Designing a Minibinder Against an Aquimarina DUF4180 Protein

An exposed strand edge beside a helix poses a mixed chemical problem. Its backbone offers hydrogen bonds, while the aromatic and charged side chains around it differ sharply in how readily they give up water. The DUF4180 domain-containing protein from Aquimarina presents such a site, approached here by an 86-residue minibinder. All structures and outcomes below come from a structure prediction model, and real binding may differ.

Target sequence: MSEKFDKFYELEFYDTFVVVTVYKDVLLTLEKASKIREEIKLHFKSQDFLMITYRKFQHEVVKEVFQQGLPQNMKGLAIVSEEKTERDIALQQQKLFDKSFAFFSTLEEAKSWAEGYF

Starting binder: MVEFRTAEARALLQRKLSSLPPDIARLVLRQFDAAIAFDPDAPVDEVEVELFYDGYDVSVTIIITYGDGSRTAIINFSARNARRRR

A model of the two together, with the target as the first chain:
Amino acid sequence: MSEKFDKFYELEFYDTFVVVTVYKDVLLTLEKASKIREEIKLHFKSQDFLMITYRKFQHEVVKEVFQQGLPQNMKGLAIVSEEKTERDIALQQQKLFDKSFAFFSTLEEAKSWAEGYF
Amino acid sequence: MVEFRTAEARALLQRKLSSLPPDIARLVLRQFDAAIAFDPDAPVDEVEVELFYDGYDVSVTIIITYGDGSRTAIINFSARNARRRR
């Protein structure tokens, strides 16, 4: 059957960062996060990079995703949402993450942060 | 009426970071500078700084509220077992 056919995310690559959008109603488990990270690792290889997660659609992320299986060369994470509830959720998720973390209301702010990071 | 701008916010942040090792403070400031580069002249309504440092673990959270609260940026630096490099 076509289980591999149903992609649950989109990636947009830039020189030093990647923008990740997870589709609506996805439960982002460690296994699903690992699939996303495999594609990202192929692109960046050993180059240091940042991840921007654009929470355009509502979905859930299990807390293990912030603690396990992080690419070694992923130096930080930004979360982007216009929603105040997503800001509050991001603050709680920050407590699980031990690298650079950011939250922005707009994607353009996050891109500016990522472009100036290194 | 605008209370202050990103330059004043930076000066406030730098003063609050004075209790941290200089290399950590510089990293935090670099991330702040990268975050505000999108609109460096933006009117800033409020900057909140929460800082934890016990010699081993560090956490700095910076919350920037722009204009009338319509836009928010949050920058967190944290590290476990932060070792001095110098």
């Amino acid at each position: 059957m076509s289980e591999k056919f149903d992609k649950f995310y989109e990636l947009e690559f830039y020189d030093t960062f990647v923008v990740v959008t997870v589709y609506k109603d996805v439960l982002l488990t460690l296994e699903k996060a690992s699939k996303i990270r495999e594609e990202i690792k192929l692109h960046f290889k050993s180059q240091d990079f940042l991840m921007i997660t654009y929470r355009k659609f509502q979905h859930e992320v299990v807390k293990e995703v912030f603690q396990q299986g992080l690419p070694q060369n992923m130096k930080g994470l930004a979360i982007v949402s216009e929603e105040k509830t997503e800001r509050d959720i991001a603050l709680q998720q920050q407590k699980l993450f031990d690298k650079s973390f950011a939250f922005f209301s707009t994607l353009e702010e996050a891109k500016s942060w990522a472009e100036g990071y290194f | 009426m605008v209370e202050f701008r990103t330059a004043e916010a930076r000066a406030l942040l730098q003063r609050k970071l004075s209790s941290l090792p200089p290399d950590i403070a510089r990293l935090v400031l670099r991330q702040f500078d990268a975050a505000i580069a999108f609109d460096p002249d933006a009117p800033v309504d409020e900057v909140e700084v929460e800082l934890f440092y016990d010699g081993y673990d560090v956490s700095v959270t910076i919350i920037i509220t722009y204009g009338d609260g319509s836009r928010t940026a949050i920058i967190n630096f944290s590290a476990r077992n932060a070792r001095r490099r110098r």

In the starting model, the binder's third strand pairs with the target's backbone at Phe101, Phe103 and Ser105, while its second helix lies against the target's Phe104, Trp113 and Tyr117. Edits always refer to the binder, and every residue numbered above 86 belongs to the target. Each variant is made from the best design so far and compared with it, and its edits are kept only if it takes that place.

Binder Phe38 touches the target's Glu108, Glu109 and Ser112, Tyr66 grazes Glu109, and Ile74 lies against Arg87, Leu91 and Phe103. What does F38N/Y66N/I74T do?

Result: Predicted binding is greatly reduced, and the model cannot place the binder reliably. Smaller polar side chains probably give up useful nonpolar surface, though the loss cannot be assigned to one edit.

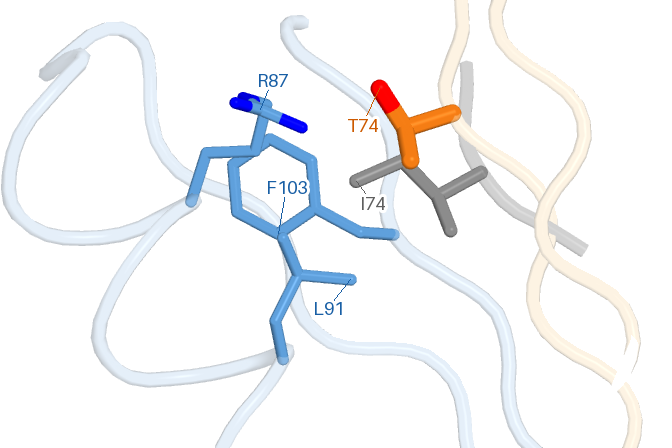
I74T beside target Arg87, Leu91 and Phe103, with the old side chain gray, the new one orange and target residues blue. In every panel, a dashed line is a polar contact in that particular model; only those that persist from model to model count as bonds in the text.

Binder Gln31 hydrogen-bonds to target Ser100 and rests against Tyr117, while Ser78 only brushes Asp98 and Lys99. How does Q31I/S78R fare?

Result: This variant is predicted to bind more tightly and becomes the best design so far. Ile31 keeps the Tyr117 contact, Arg78 hydrogen-bonds to the backbone of target Phe97, and binder Ile75 now meets Phe104. Arginine's reach and isoleucine's fit against an aromatic ring may both help.

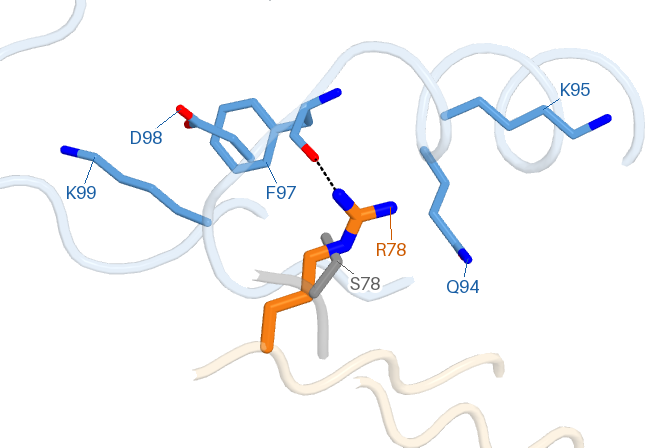
S78R near target Gln94, Phe97, Asp98 and Lys99.

Binder Arg30 and Arg78 hydrogen-bond to the target backbone at Tyr117 and Phe97 respectively. Ala34 sits against Ser112, Trp113 and Gly116, and Ile74 against Leu91 and Phe103. What follows from R30M/A34N/I74A/R78K?

Result: Predicted binding falls sharply, leaving no dependable model of the complex. Reduced packing at position 74, crowding at 34 and the loss of the arginines are all plausible causes.

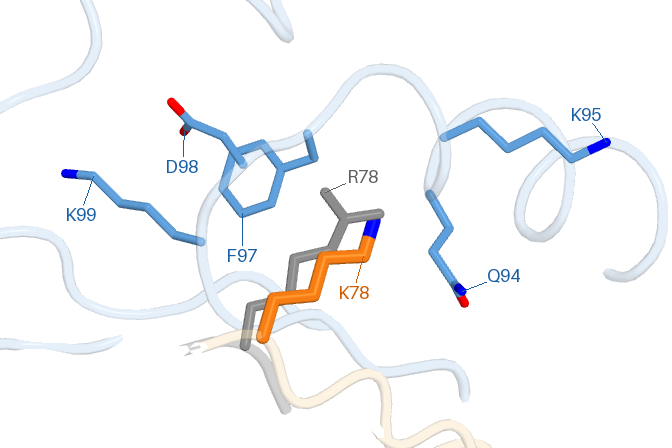
R78K laid onto the earlier design's pose, near target Phe97, Asp98 and Lys99.

On the binder's third strand, Thr72 hydrogen-bonds to target Arg87 and Ser105, Ala73 touches Phe104, and Arg78 reaches Phe97. What is the effect of T72E/A73Y/R78M?

Result: The variant is predicted to bind far more weakly, and its placement is uncertain. Methionine cannot make arginine's side-chain hydrogen bonds, and the other edits may disturb the strand pairing.

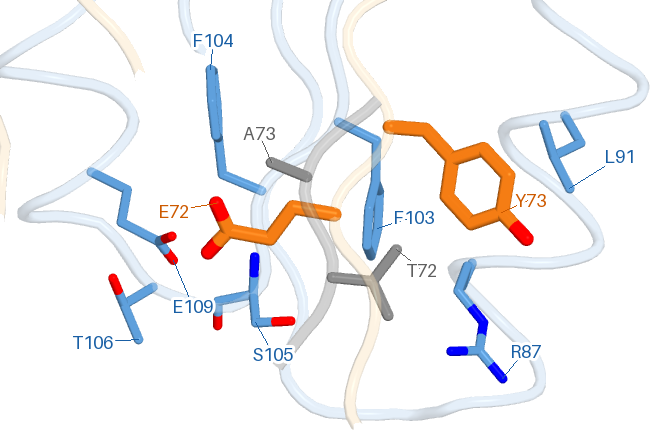
T72E/A73Y laid onto the earlier design's pose, near target Arg87, Phe104, Ser105 and Glu109.

Binder Ile31 contacts target Tyr117, Thr61 skims Gln94, and Ile75 leans on Phe104. How does I31L/T61L/I75R compare?

Result: Predicted binding is much reduced, with no trustworthy arrangement of the two proteins. A charge in place of the nonpolar Phe104 contact is a likely cause, although the leucines may contribute.

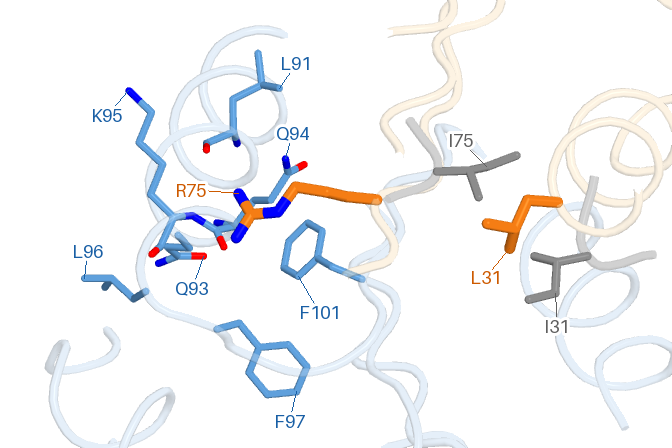
I31L/I75R laid onto the earlier design's pose, with target Leu91, Gln94, Phe97 and Phe101.

Leu27, on the binder's second helix, has no steady contact with the target. What happens with L27R?

Result: Predicted binding is improved, and the edit is carried forward. Arg27 hydrogen-bonds to the backbone of target Tyr117, while binder Arg30 shifts from there to the backbone of Gly116 and Phe118. Ala34 loses its bond to Ser112. This lone edit earns the credit, perhaps because a long, positive donor suits the exposed carbonyls at the end of the target's helix.

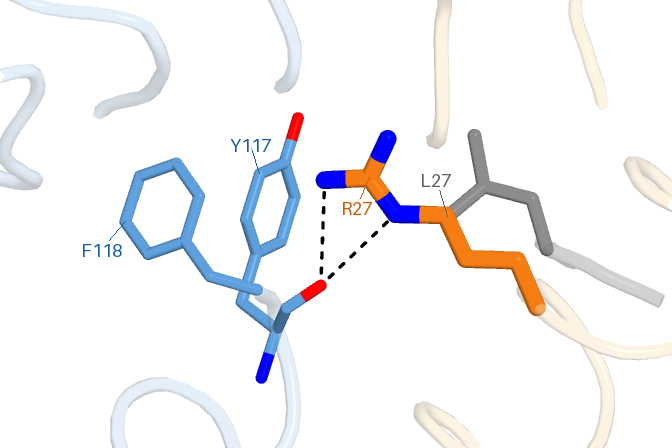
L27R beside target Tyr117 and Phe118.

Binder Arg30 now bonds to target Gly116 and Phe118, Ile74 covers Arg87, Leu91 and Phe103, and Arg78 runs along Phe97 to Ser100. What does R30I/I74V/R78E do?

Result: Predicted binding drops steeply. Ile30 scarcely reaches Gly116, Val74 keeps the strand pairing but loses Arg87, and Glu78 retains only Lys99. Neither replacement for arginine can donate a side-chain hydrogen bond, which probably explains part of the loss.

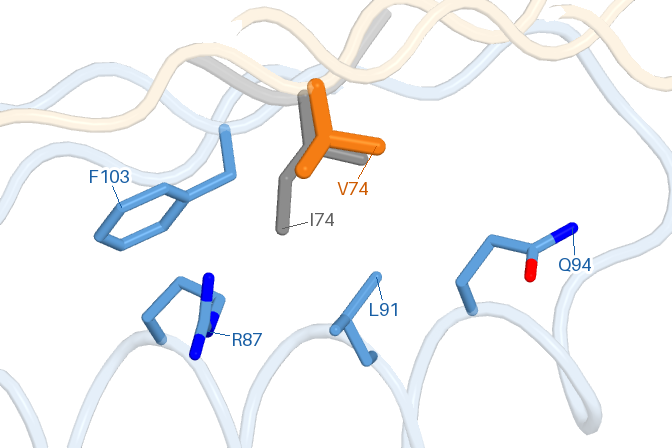
I74V among target Arg87, Leu91, Gln94 and Phe103.

On the binder's second strand, Thr61 and Tyr66 make glancing contact with target Gln94 and Glu109 respectively. How does T61N/Y66R fare?

Result: It is predicted to bind much more weakly. Asn61 gains a hydrogen bond to Gln94, Arg66 still only grazes Glu109, and binder Ala34 regains its Ser112 bond while Ala35 loses Trp113. These contacts do not readily explain so large a loss.

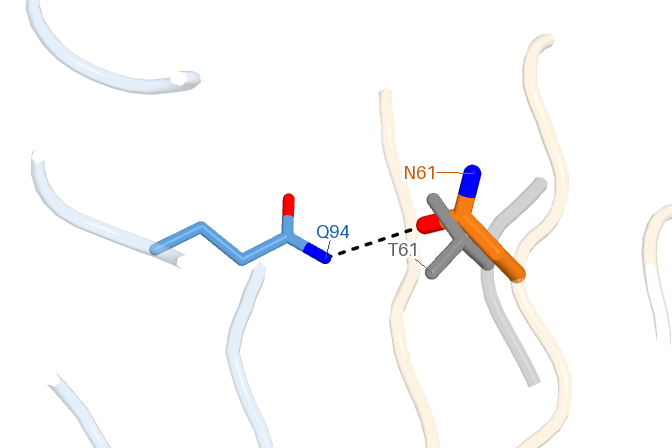
T61N beside target Gln94.

Binder Arg27 and Arg30 hold the target backbone from Gly116 to Phe118, and Ile74 rests on Arg87, Leu91 and Phe103. What comes of R27E/R30K/I74T?

Result: Predicted binding is greatly reduced, and no reliable complex emerges. Glutamate may be repelled by the carbonyls that Arg27 faces, and threonine offers Leu91 and Phe103 less nonpolar surface.

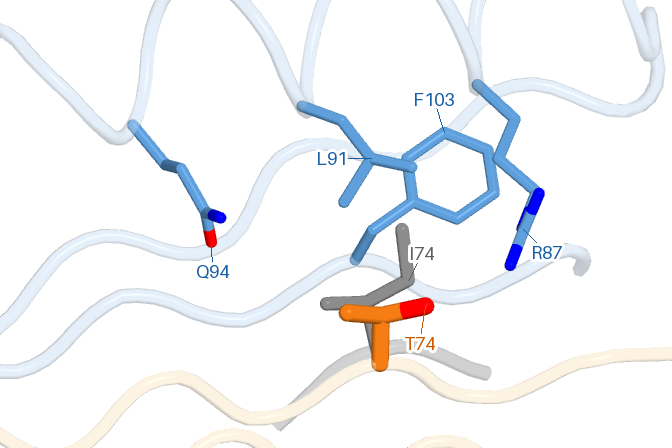
I74T among target Arg87, Leu91, Gln94 and Phe103.

Ser70 lies in a binder loop and has no lasting target contact. What is the effect of S70P?

Result: Predicted binding is essentially unchanged, and the edit is not kept. Pro70 makes no steady contact either, and the loop seems to tolerate its restricted backbone.

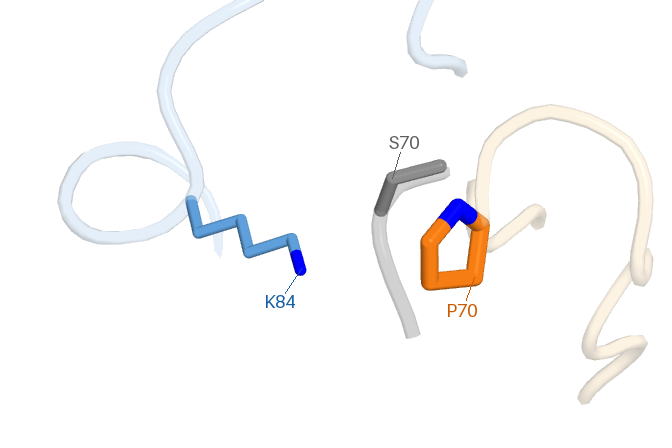
S70P with target Lys84.

Binder Ala34 lightly touches target Ser112, Trp113 and Gly116. Ile74 meets Arg87, Leu91 and Phe103, Phe77 meets Tyr117, and Arg78 follows Phe97 to Ser100. How does A34V/I74Y/F77V/R78W compare?

Result: The variant is predicted to bind far more weakly and cannot be positioned with confidence. Added bulk at 34, 74 and 78 may crowd the interface, while the smaller Val77 may fall short of Tyr117.

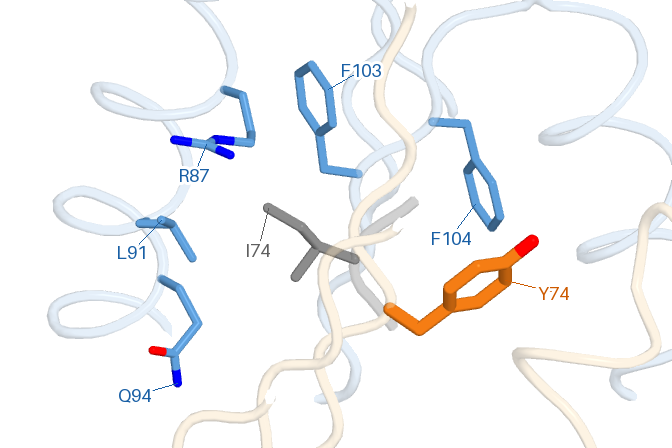
I74Y near target Arg87, Leu91, Phe103 and Phe104.

Binder Arg30 bonds to target Gly116 and Phe118, and Arg71 forms a salt bridge with Glu109. Ala35 and Ala73 both touch Phe104, with Ala35 also against Trp113. What does R30N/A35R/R71N/A73R do?

Result: Predicted binding is severely reduced, and the binder has no well-defined placement. Large charged side chains probably fit poorly where the alanines meet aromatic rings, and asparagine cannot preserve the salt bridge.

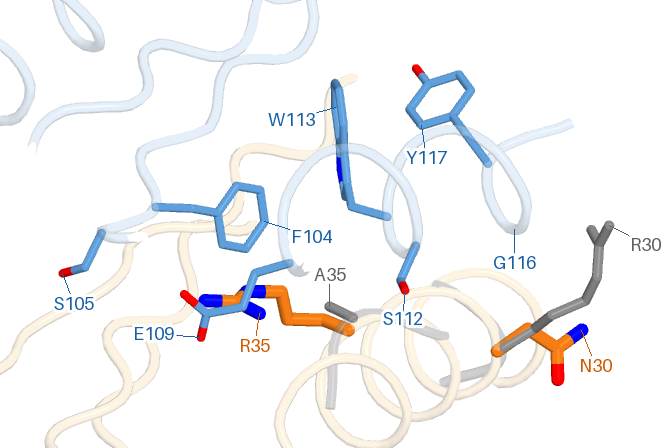
R30N/A35R laid onto the earlier design's pose, near target Phe104, Trp113, Gly116 and Tyr117.

Binder Ala34 lies close to target Ser112, Trp113 and Gly116, Asn76 pairs its backbone with Phe101, and Phe77 contacts Tyr117. What follows from A34K/N76Y/F77G?

Result: A large loss of binding is predicted, without a credible bound structure. Glycine removes an aromatic contact and may loosen the strand, while lysine may lack room between the helices.

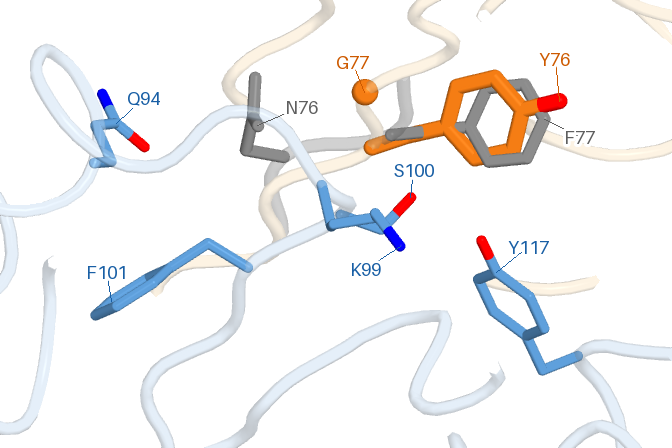
N76Y/F77G laid onto the earlier design's pose, near target Gln94, Phe101 and Tyr117.

Binder Ala37 has no steady target contact, Phe38 rests against target Glu108, and Asn76 both pairs with and lies against Phe101. How does A37G/F38V/N76V fare?

Result: Predicted binding is improved, making this the best design so far. Val38 touches Glu108 and Glu109, and Val76 preserves the Phe101 contacts. Binder Ala34 regains its Ser112 bond, and Arg78 adds hydrogen bonds to Gln94 and the Lys99 backbone. Valine favors strands and may steady the segment leading to Arg78, but no edit is tested alone.

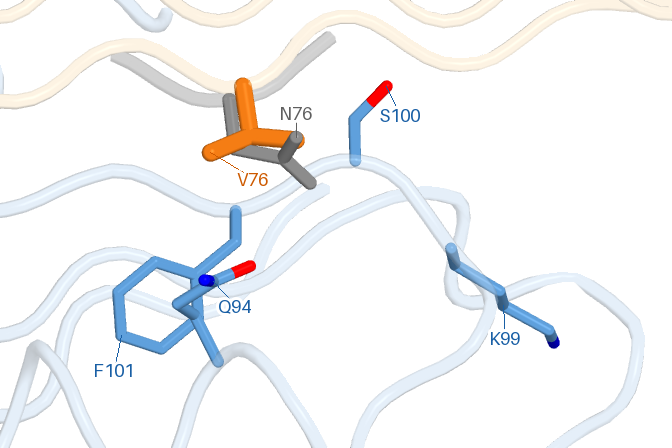
N76V beside target Gln94, Lys99, Ser100 and Phe101.

Binder Arg30 hydrogen-bonds to the backbone of target Gly116, and Ala35 touches Phe104 and Trp113. Leu12 and Ser70 lack steady target contacts. What happens with L12R/R30K/A35V/S70P?

Result: The variant is predicted to bind more tightly, and all four edits are carried forward. Val35 meets the same aromatic rings, Lys30 rests against Gly116 without the hydrogen bond, and Arg12 and Pro70 make no steady contact. Valine may fill the space by the rings better than alanine, though its share of the gain is unknown.

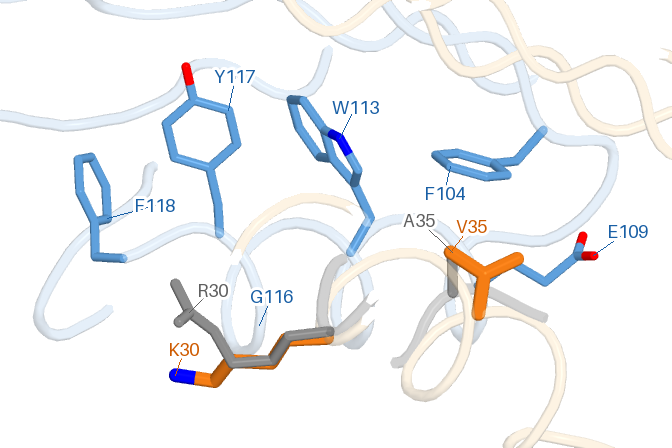
R30K/A35V near target Phe104, Trp113, Gly116 and Tyr117.

Binder Val35 contacts target Phe104 and Trp113, Arg71 bridges to Glu109, and Ile75 touches Phe104. Arg78 hydrogen-bonds to Gln94, Phe97, Lys99 and Ser100. What is the effect of V35I/R71Q/I75Y/R78K?

Result: Predicted binding is reduced. Ile35 keeps both aromatic partners, but Gln71 loses the salt bridge and Tyr75 moves to Ala102. Lys78 holds Phe97 and Ser100 but drops the bonds to Gln94 and Lys99, perhaps because its amine cannot span acceptors as arginine's broader tip does. New packing elsewhere, including binder Ile31 against Trp113, apparently does not compensate.

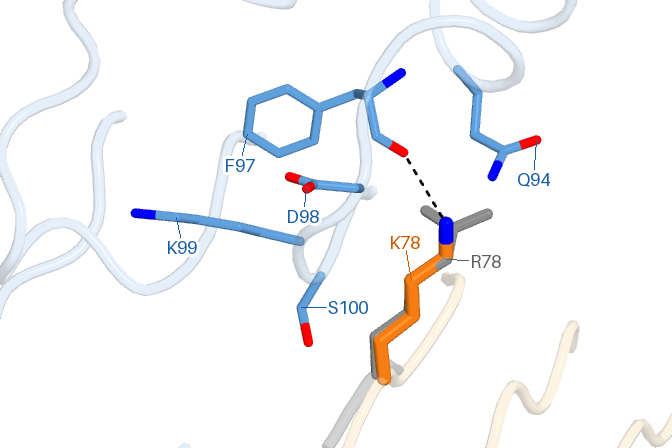
R78K beside target Gln94, Phe97, Asp98, Lys99 and Ser100.

Binder Lys30 lies against target Gly116, Val35 against Phe104 and Trp113, and Ile74 against Arg87, Leu91 and Phe103. How does K30E/V35E/I74V compare?

Result: Predicted binding is far weaker, and the model finds no convincing complex. Burying a carboxylate against aromatic rings is probably costly, especially near the target's acidic Glu109, and the other edits may add to the penalty.

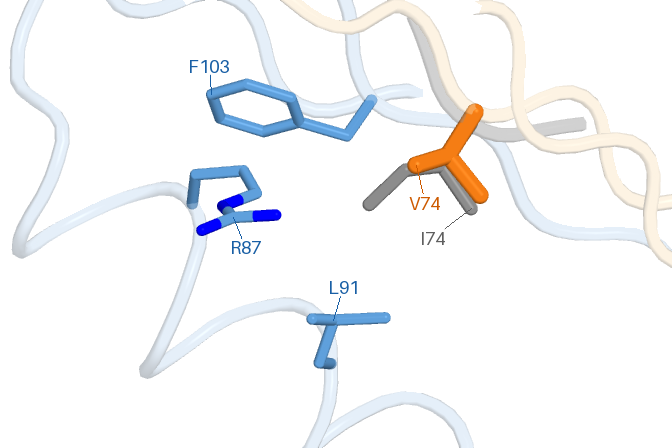
I74V laid onto the earlier design's pose, beside target Arg87, Leu91 and Phe103.

Binder Arg27 now only brushes target Tyr117, while the Ala34 backbone bonds to Ser112. Ile75 touches Phe104, and Arg78 engages Gln94 and Phe97 to Ser100. What does R27F/A34I/I75W/R78Y do?

Result: Predicted binding is greatly reduced. Phe27 meets Tyr117, Ile34 meets Ser112 and Gly116, and Trp75 switches to Trp113. However, Tyr78 loses arginine's hydrogen bonds, binder Val35 loses Trp113, and Phe77 loses Tyr117. The bulky replacements seem to make their contacts at the expense of more useful ones.

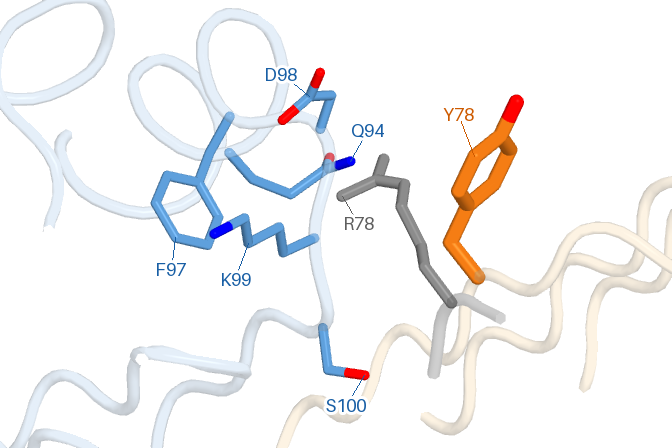
R78Y beside target Gln94, Phe97, Asp98, Lys99 and Ser100.

Binder Arg71 touches target Ser105 and forms the salt bridge with Glu109, while Ala73 sits against Phe104. What comes of R71K/A73Y?

Result: This variant is predicted to bind more weakly. Lys71 keeps the salt bridge but loses Ser105, and Tyr73 keeps Phe104 while adding a hydrogen bond to Glu109. Binder Val35 gains contact with Ser112, but Ala34 loses its bond there and Val38 leaves Glu108 and Glu109. The tyrosine may be nudging the binder's helix aside.

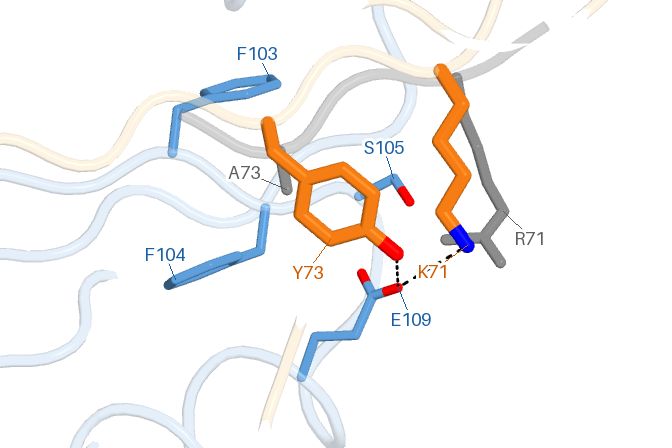
R71K/A73Y near target Phe103, Phe104, Ser105 and Glu109.

The best design overall carries L12R/L27R/R30K/Q31I/A35V/A37G/F38V/S70P/N76V/S78R. It is predicted to bind far more tightly than the starting binder, and its interface is modelled with confidence.

Final binder: MVEFRTAEARARLQRKLSSLPPDIARRVLKIFDAVIGVDPDAPVDEVEVELFYDGYDVSVTIIITYGDGPRTAIIVFRARNARRRR

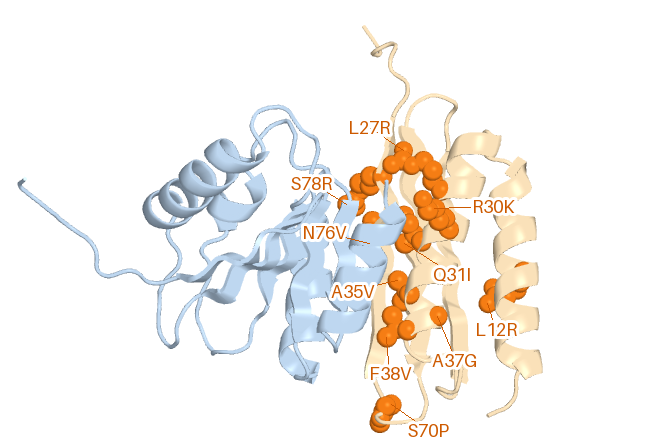
The final complex, with the target pale blue, the binder pale orange and side chains that differ from the start as orange spheres.

The predictions favor a binder strand that pairs with target Phe101 and Phe103 through Val76 and Ile74. Along it, they favor a small Ala73 and a nonpolar Ile75 against Phe104, with the aromatic Phe77 against Tyr117. Arginine suits both ends, where binder Arg71 pairs with Glu109 and Arg78 donates hydrogen bonds to Gln94 and the neighboring loop backbone. Every variant that replaces Ile74 or Arg78 has weaker predicted binding, although each also carries other edits.

On the binder's helix, the predictions favor compact nonpolar side chains: Ile31 against target Tyr117, Ala34 by Ser112, Val35 against Phe104 and Trp113, and Val38 along Glu108 and Glu109. Positive residues at binder positions 27 and 30 suit the end of the target's helix. Judging from combined edits, the predictions disfavor charge at binder positions 35, 73 and 75, acids at 27, 30 and 78, and extra bulk at 34, 73 and 75, even when the larger side chain makes a new contact.